Client: The target is a DUF3846 domain-containing protein: MKAIRKLIRADGAETELHGPHALQDVRQMIGADALDTVSLADRVHVMLVDDEGILKNLPVNPAATRLYQDARGVPHQIRGDVVIVPDSDYAREA

The starting minibinder is: MSEAARRRERRIAKYLSYLEKAIEEKPEEFTEVLVERSMRRLEEFLRVAEDGGIRRRILRLLATLAEIREEVRRRAAQ

Predicted starting complex, target first:
Amino acid sequence: MKAIRKLIRADGAETELHGPHALQDVRQMIGADALDTVSLADRVHVMLVDDEGILKNLPVNPAATRLYQDARGVPHQIRGDVVIVPDSDYAREA
Amino acid sequence: MSEAARRRERRIAKYLSYLEKAIEEKPEEFTEVLVERSMRRLEEFLRVAEDGGIRRRILRLLATLAEIREEVRRRAAQ
């Protein structure tokens, strides 16, 4: 099992990210004013998305949409660039 | 009005503009989930917004979204 940190652009381009990033930095990377966090199906990673992507009419992100549907089981499109990181980057252990 | 309050009002106004445009241009993209999230966000903004014009826009949008919610529920019942 491998920790993955990457940016997936809506056009399909993927960029590896190095080291944990603060949520403020992630907002800047994808141009988001508000983030939504999606726990992915592997239960290891989360996907950070622009919470307002639909309202902003951002382009659909097919890879992110597939990941969301796998994790949540609902037909919902994810729009805009997204960031995938290990959930441990932001999780607080009990 | 403080600087923090001015920033909050600008963020709210920006959100209202996105929502107004989405309703006007892509009303069919409003699922029940999106409608409920939008209404919840508007209710949160209404609790903190001080500008009367912004508050009136929020109330108008809440009424519009309530109508859209009924329409979405009607489609789901088909």

Consultant: Every structure and binding effect here is a computed prediction, not a measurement.

Client: Up, down or flat: how does binding move with asparagine in place of the binder's Tyr15 and methionine in place of Tyr18?

Consultant: The starting design has no reliable pose, so its residues have no assignable contacts. Predicted binding goes down. The variant is equally hard to place, leaving the drop unexplained. The start remains the incumbent, since replacements carry forward only when a design beats it.

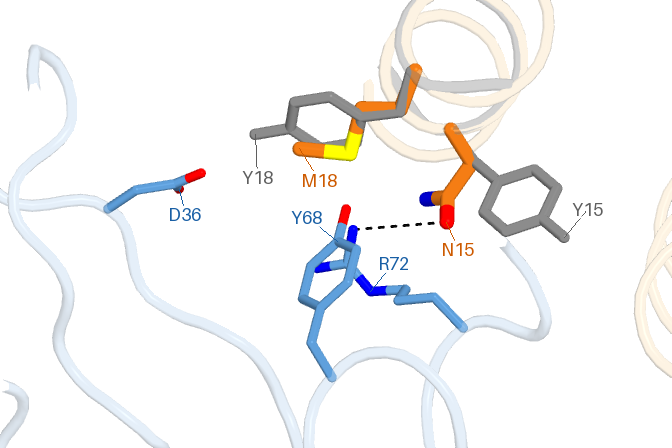
Asparagine and methionine in place of Tyr15 and Tyr18 near target Asp36, Tyr68 and Arg72, overlaid on the new pose, with old side chains gray, new ones orange and target residues blue. Each close-up shows one of several predicted models, with close polar atoms joined by dashes; only those that persist from model to model count as bonds in the text.

Client: Does binding rise with threonine in place of Tyr18, methionine in place of Ala22 and lysine in place of Leu34?

Consultant: No, it is predicted to fall. These changes across the first two helices yield no dependable interface.

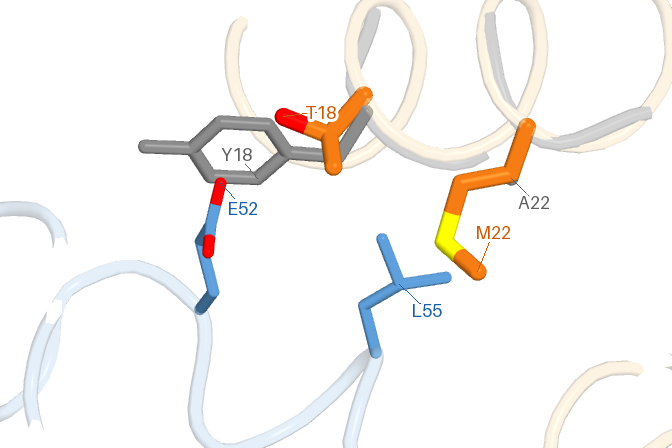
Threonine and methionine in place of Tyr18 and Ala22, overlaid on the new pose near target Glu52 and Leu55.

Client: Is glutamine in place of both Arg11 and Arg37, with arginine in place of Leu19, an upgrade over the incumbent?

Consultant: No, it's a predicted downgrade, with no trustworthy contacts to explain it.

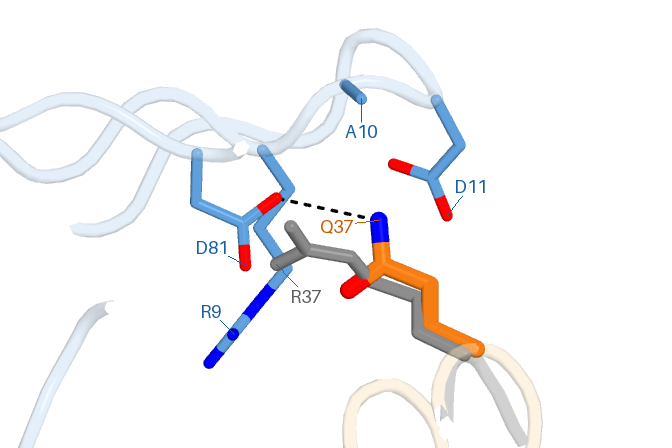
Glutamine in place of Arg37, overlaid on the new pose near target Arg9, Ala10, Asp11 and Asp81.

Client: Take arginine in place of both Lys14 and Tyr18, and isoleucine in place of Arg37. An upgrade?

Consultant: No, more of a sidegrade in the predictions. The pose stays uncertain, and nothing is kept.

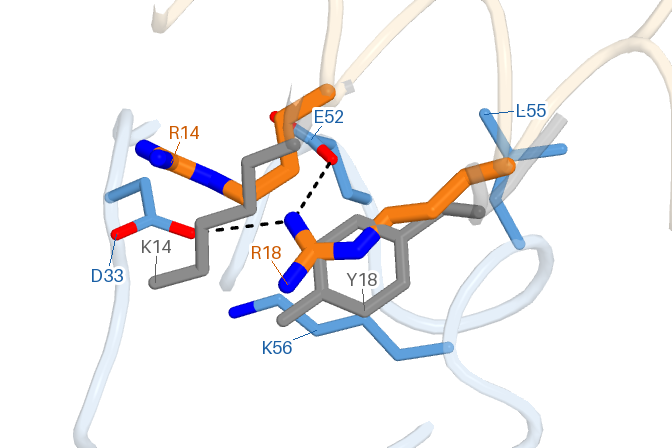
Arginine in place of Lys14 and Tyr18, near target Asp33, Glu52, Leu55 and Lys56.

Client: Suppose it has methionine in place of Leu19, glycine in place of Ala22 and asparagine in place of Lys26. A poorer binder?

Consultant: Yes, a poorer one, as computed. Glycine may loosen the first helix, though no settled pose supports an explanation.

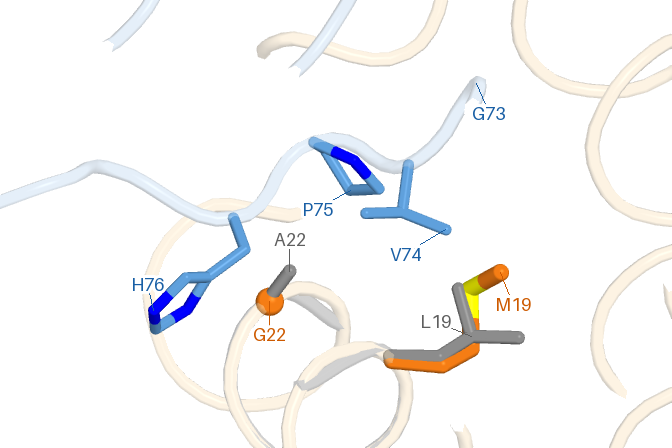
Methionine and glycine in place of Leu19 and Ala22, overlaid on the new pose near target Val74, Pro75 and His76.

Client: Up, down or flat for glutamate in place of Lys14?

Consultant: Down, by prediction. Placement is still unclear, but a negative charge on this helix might repel acidic target residues.

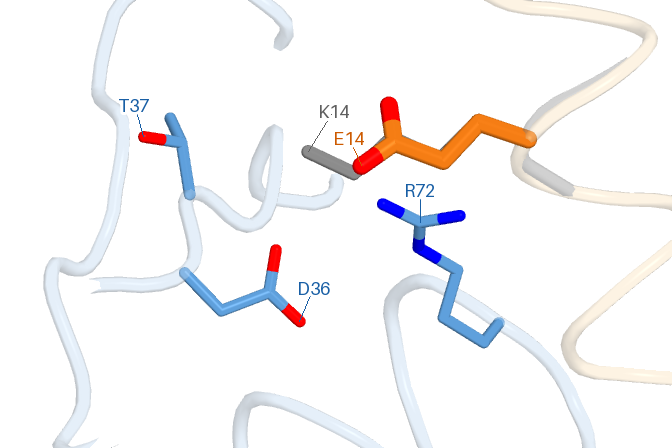
Glutamate in place of Lys14, overlaid on the new pose near target Asp36, Thr37 and Arg72.

Client: Does binding rise with just arginine in place of Tyr18, in the first helix?

Consultant: Yes, predicted binding rises, making this the incumbent. A credible pose appears, with Arg18 forming salt bridges to target Asp33 and Glu52 and lying against target Lys56 despite their like charges. Its broad, positive tip probably suits the paired acids. The earlier sidegrade also had Arg18, so the accompanying replacements at 14 and 37 apparently cancel its benefit.

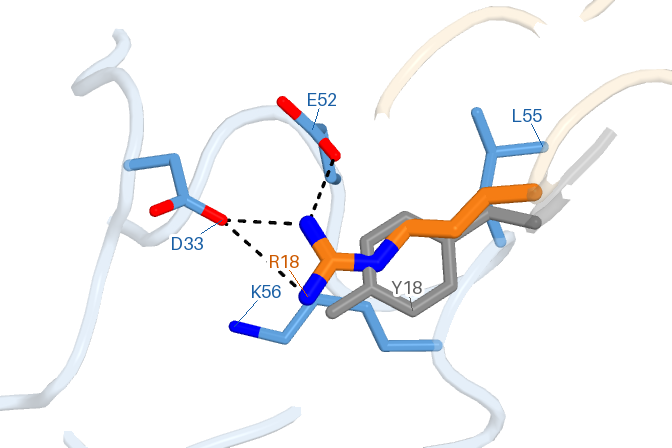
Arginine in place of Tyr18, near target Asp33, Glu52, Leu55 and Lys56.

Client: Is methionine in place of Ala22, with arginine in place of Lys26, an upgrade over the incumbent?

Consultant: Ala22, in the first helix, only grazes target Leu55, and Lys26, in the following loop, just brushes target Asn57. Yes, it's a large predicted upgrade, and both are kept. Met22 rests against target Ile54 and Leu55, plausibly covering greasy surface that alanine cannot reach. Arg26 hydrogen-bonds to the target's Asn57 and Ile54 backbone. Together these seem to outweigh its closeness to the target's positive Arg79 and a lost hydrogen bond from binder Arg37 to target His76.

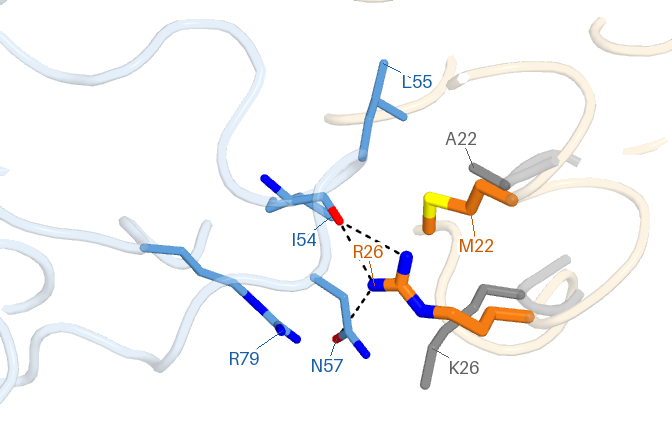
Methionine and arginine in place of Ala22 and Lys26, near target Ile54, Leu55, Asn57 and Arg79.

Client: Is lysine in place of Arg18, with leucine in place of Arg26, an upgrade?

Consultant: Arg18 bridges target Asp33 and Glu52, while Arg26 bonds to target Ile54 and Asn57. No, a steep predicted downgrade, and the pose becomes unreliable. Leucine's side chain cannot hydrogen-bond, and lysine may span two acids less well, but their effects cannot be separated.

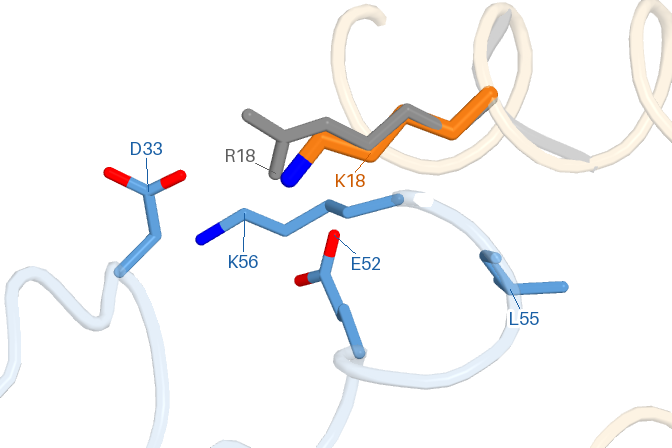
Lysine in place of Arg18, overlaid on the incumbent's pose near target Asp33 and Glu52.

Client: Suppose it has isoleucine in place of Arg26, valine in place of Leu34 and leucine in place of Arg37. A poorer binder?

Consultant: Arg26 supplies those hydrogen bonds; on the second helix, Leu34 touches target Ile54, and Arg37 pairs with target Asp36 and Asp51. Yes, a far poorer one is predicted, with no dependable pose. Removing polar partners at two sites is a likely cause.

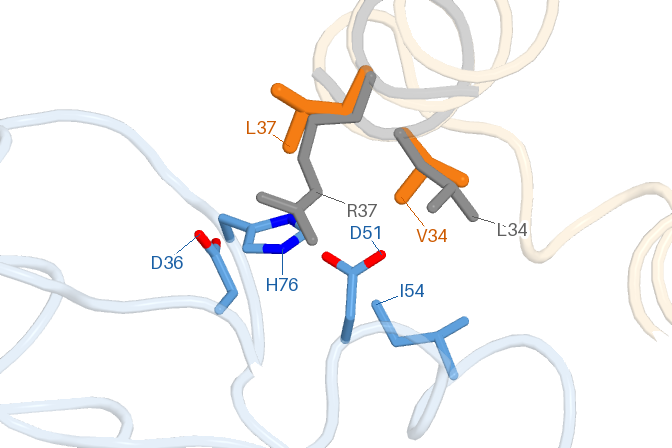
Valine and leucine in place of Leu34 and Arg37, overlaid on the incumbent's pose near target Asp36, Asp51, Ile54 and His76.

Client: Up, down or flat for arginine in place of Lys14, tyrosine in place of Arg18 and methionine in place of Arg37?

Consultant: Lys14 pairs with target Asp33, and each arginine bridges two target acids. Sharply down, as modelled. The binder can no longer be placed reliably, probably because two positive charges facing those acids are gone.

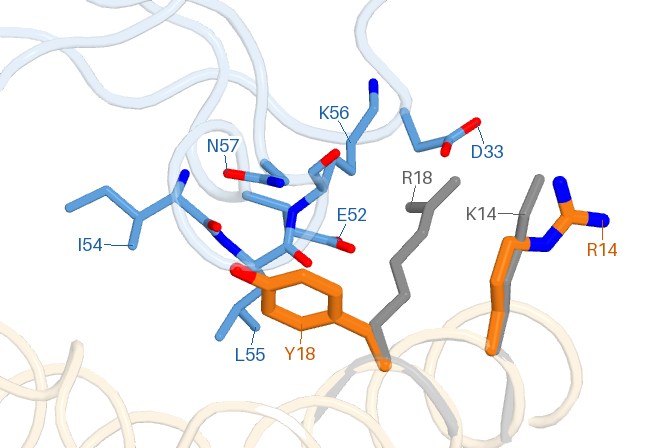
Arginine and tyrosine in place of Lys14 and Arg18, overlaid on the incumbent's pose near target Asp33, Glu52 and Lys56.

Client: Does binding rise with lysine in place of Arg26 and aspartate in place of Leu34?

Consultant: Both old residues contact target Ile54, and Arg26 also holds target Asn57. No, predicted binding falls. Lys26 hardly reaches that asparagine, and Asp34 sets a charge against the nonpolar isoleucine; either could hurt. A few contacts form elsewhere, but Lys14 loses target Asp33 and Met22 loses target Leu55.

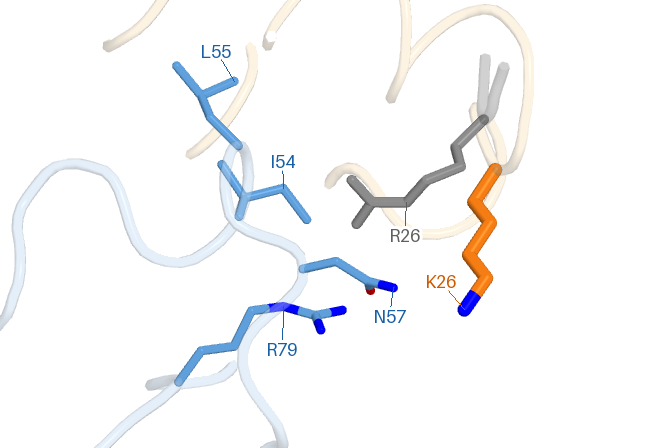
Lysine in place of Arg26, near target Ile54, Leu55, Asn57 and Arg79.

Client: Is histidine in place of Arg26, alone, an upgrade over the incumbent?

Consultant: That arginine bonds to the target's Asn57 and Ile54 backbone. No, it's a large predicted downgrade. His26 makes no lasting contact, Met22 leaves target Ile54, and binder Glu29 loses its salt bridge to target Arg79. This isolates position 26, suggesting that arginine's reach and hydrogen bonds also steady its neighbours.

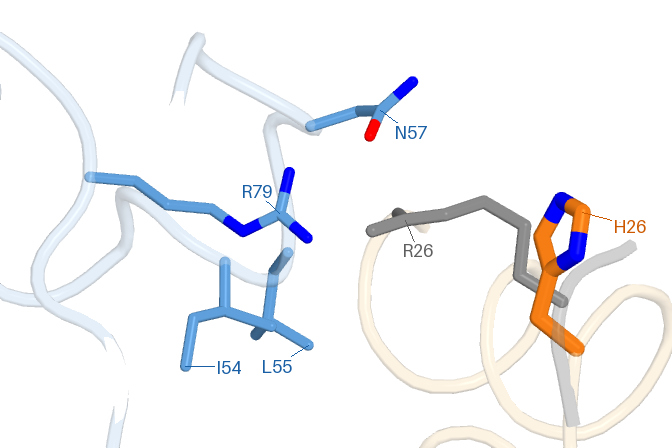
Histidine in place of Arg26, near target Ile54, Leu55, Asn57 and Arg79.

Client: Take aspartate in place of Thr31, lysine in place of Arg37 and methionine in place of Ser38. An upgrade?

Consultant: Thr31, in the loop, and Ser38, in the second helix, have no consistent contacts; Arg37 bridges target Asp36 and Asp51. Yes, a predicted upgrade, and the new incumbent. Asp31 hydrogen-bonds to target His76, Lys37 keeps both bridges and adds a bond to the target's Asp51 backbone, and Met38 meets target Leu55. Arg26 trades its bond to target Asn57 for the target's Leu55 backbone. Broader coverage probably helps, though no single replacement can take the credit.

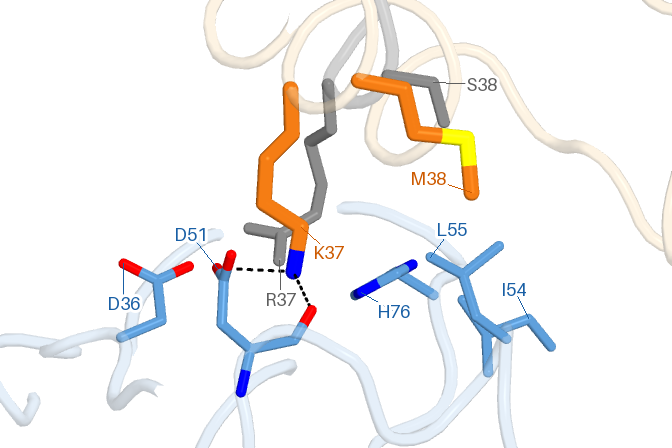
Lysine and methionine in place of Arg37 and Ser38, near target Asp36, Asp51 and Leu55.

Client: Suppose it has lysine in place of Tyr15, asparagine in place of Arg26 and isoleucine in place of Leu34. A poorer binder?

Consultant: Tyr15 leans on target Glu52 and Leu55, Arg26 grips the target backbone, and Leu34 touches target Ile54 and His76. Yes, a much poorer one is expected. Ile34 keeps those contacts, but Asn26 only skims target Asn57. Binder Lys15 and Arg41 pair with target Glu52 while Arg18 loses both bridges, so the new pairings seemingly cannot compensate for the lost anchors.

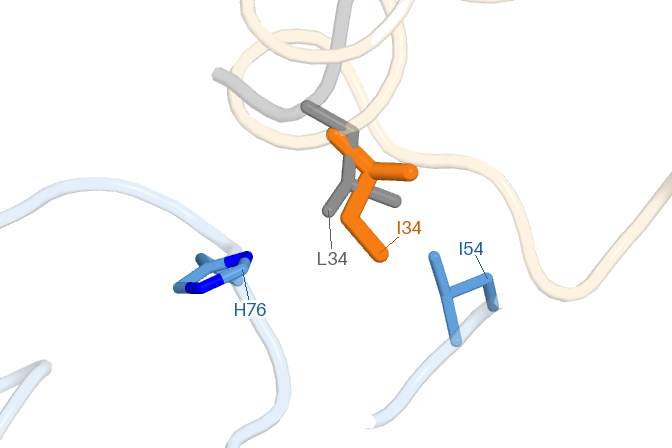
Isoleucine in place of Leu34, near target Ile54 and His76.

Client: Up, down or flat for glutamine in place of Arg26, glutamate in place of Asp31 and alanine in place of Leu34?

Consultant: Arg26 holds the target backbone, Asp31 bonds to target His76, and Leu34 lies against target Ile54 and His76. Far down, by prediction. Glu31 preserves its bond, but Gln26 and Ala34 scarcely reach the target, which probably explains the loss.

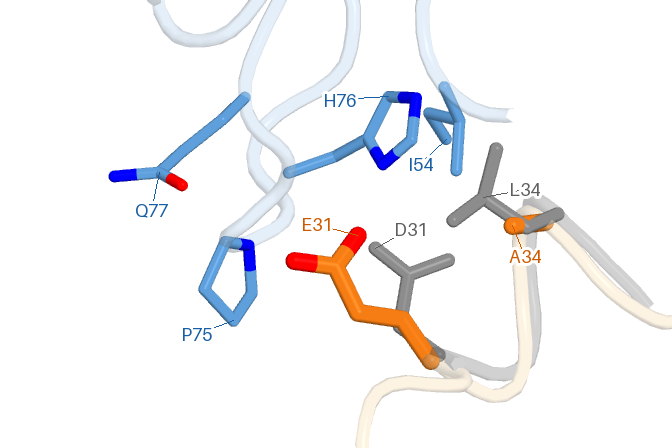
Glutamate and alanine in place of Asp31 and Leu34, near target Ile54 and His76.

Client: Does binding rise with alanine in place of Glu3 and glutamate in place of Arg60?

Consultant: These sit in the first and third helices, without steady target contacts. No, predicted binding stays flat, presumably because the new residues also miss the interface. Neither is kept.

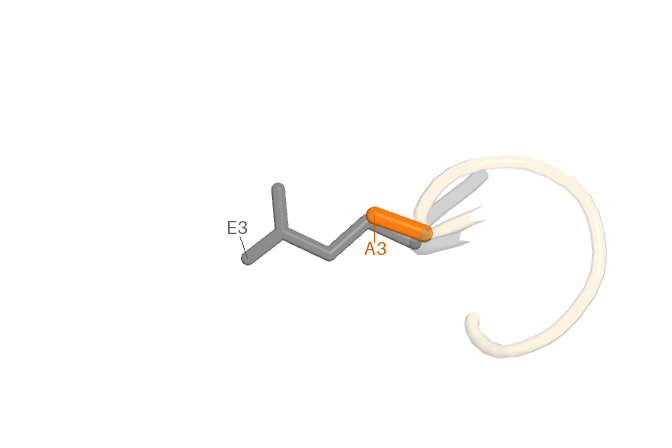
Alanine in place of Glu3, with no target residue close enough to show.

Client: Which design is best overall?

Consultant: The one carrying Arg18, Met22, Arg26, Asp31, Lys37 and Met38, with a confidently modelled interface and far better predicted binding than the start: MSEAARRRERRIAKYLSRLEKMIEERPEEFDEVLVEKMMRRLEEFLRVAEDGGIRRRILRLLATLAEIREEVRRRAAQ

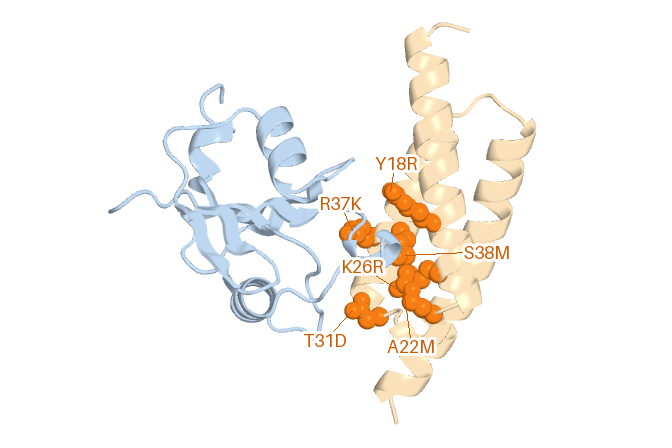
The final complex, target pale blue and binder pale orange, with side chains that differ from the start as orange spheres.

Client: What does this target want from a binder?

Consultant: The predictions favor positive side chains facing its acids: Lys14 at target Asp33, Arg18 at target Asp33 and Glu52, and Lys37 and Arg41 at target Asp36 and Asp51. They favor sizeable hydrophobic residues, Tyr15, Leu19, Met22, Leu34 and Met38, around the target's Ile54 and Leu55. In the binder's loop, they favor arginine at 26 for backbone hydrogen bonds, with acids at 29 and 31 for target Arg79 and His76 respectively.

Single replacements support Arg18 and Arg26 most directly; the rest leans largely on contacts and combined changes. The predictions argue against replacing Arg26, reversing the charge at 14, removing the charges at 18 and 37, or putting a small or charged residue at 34.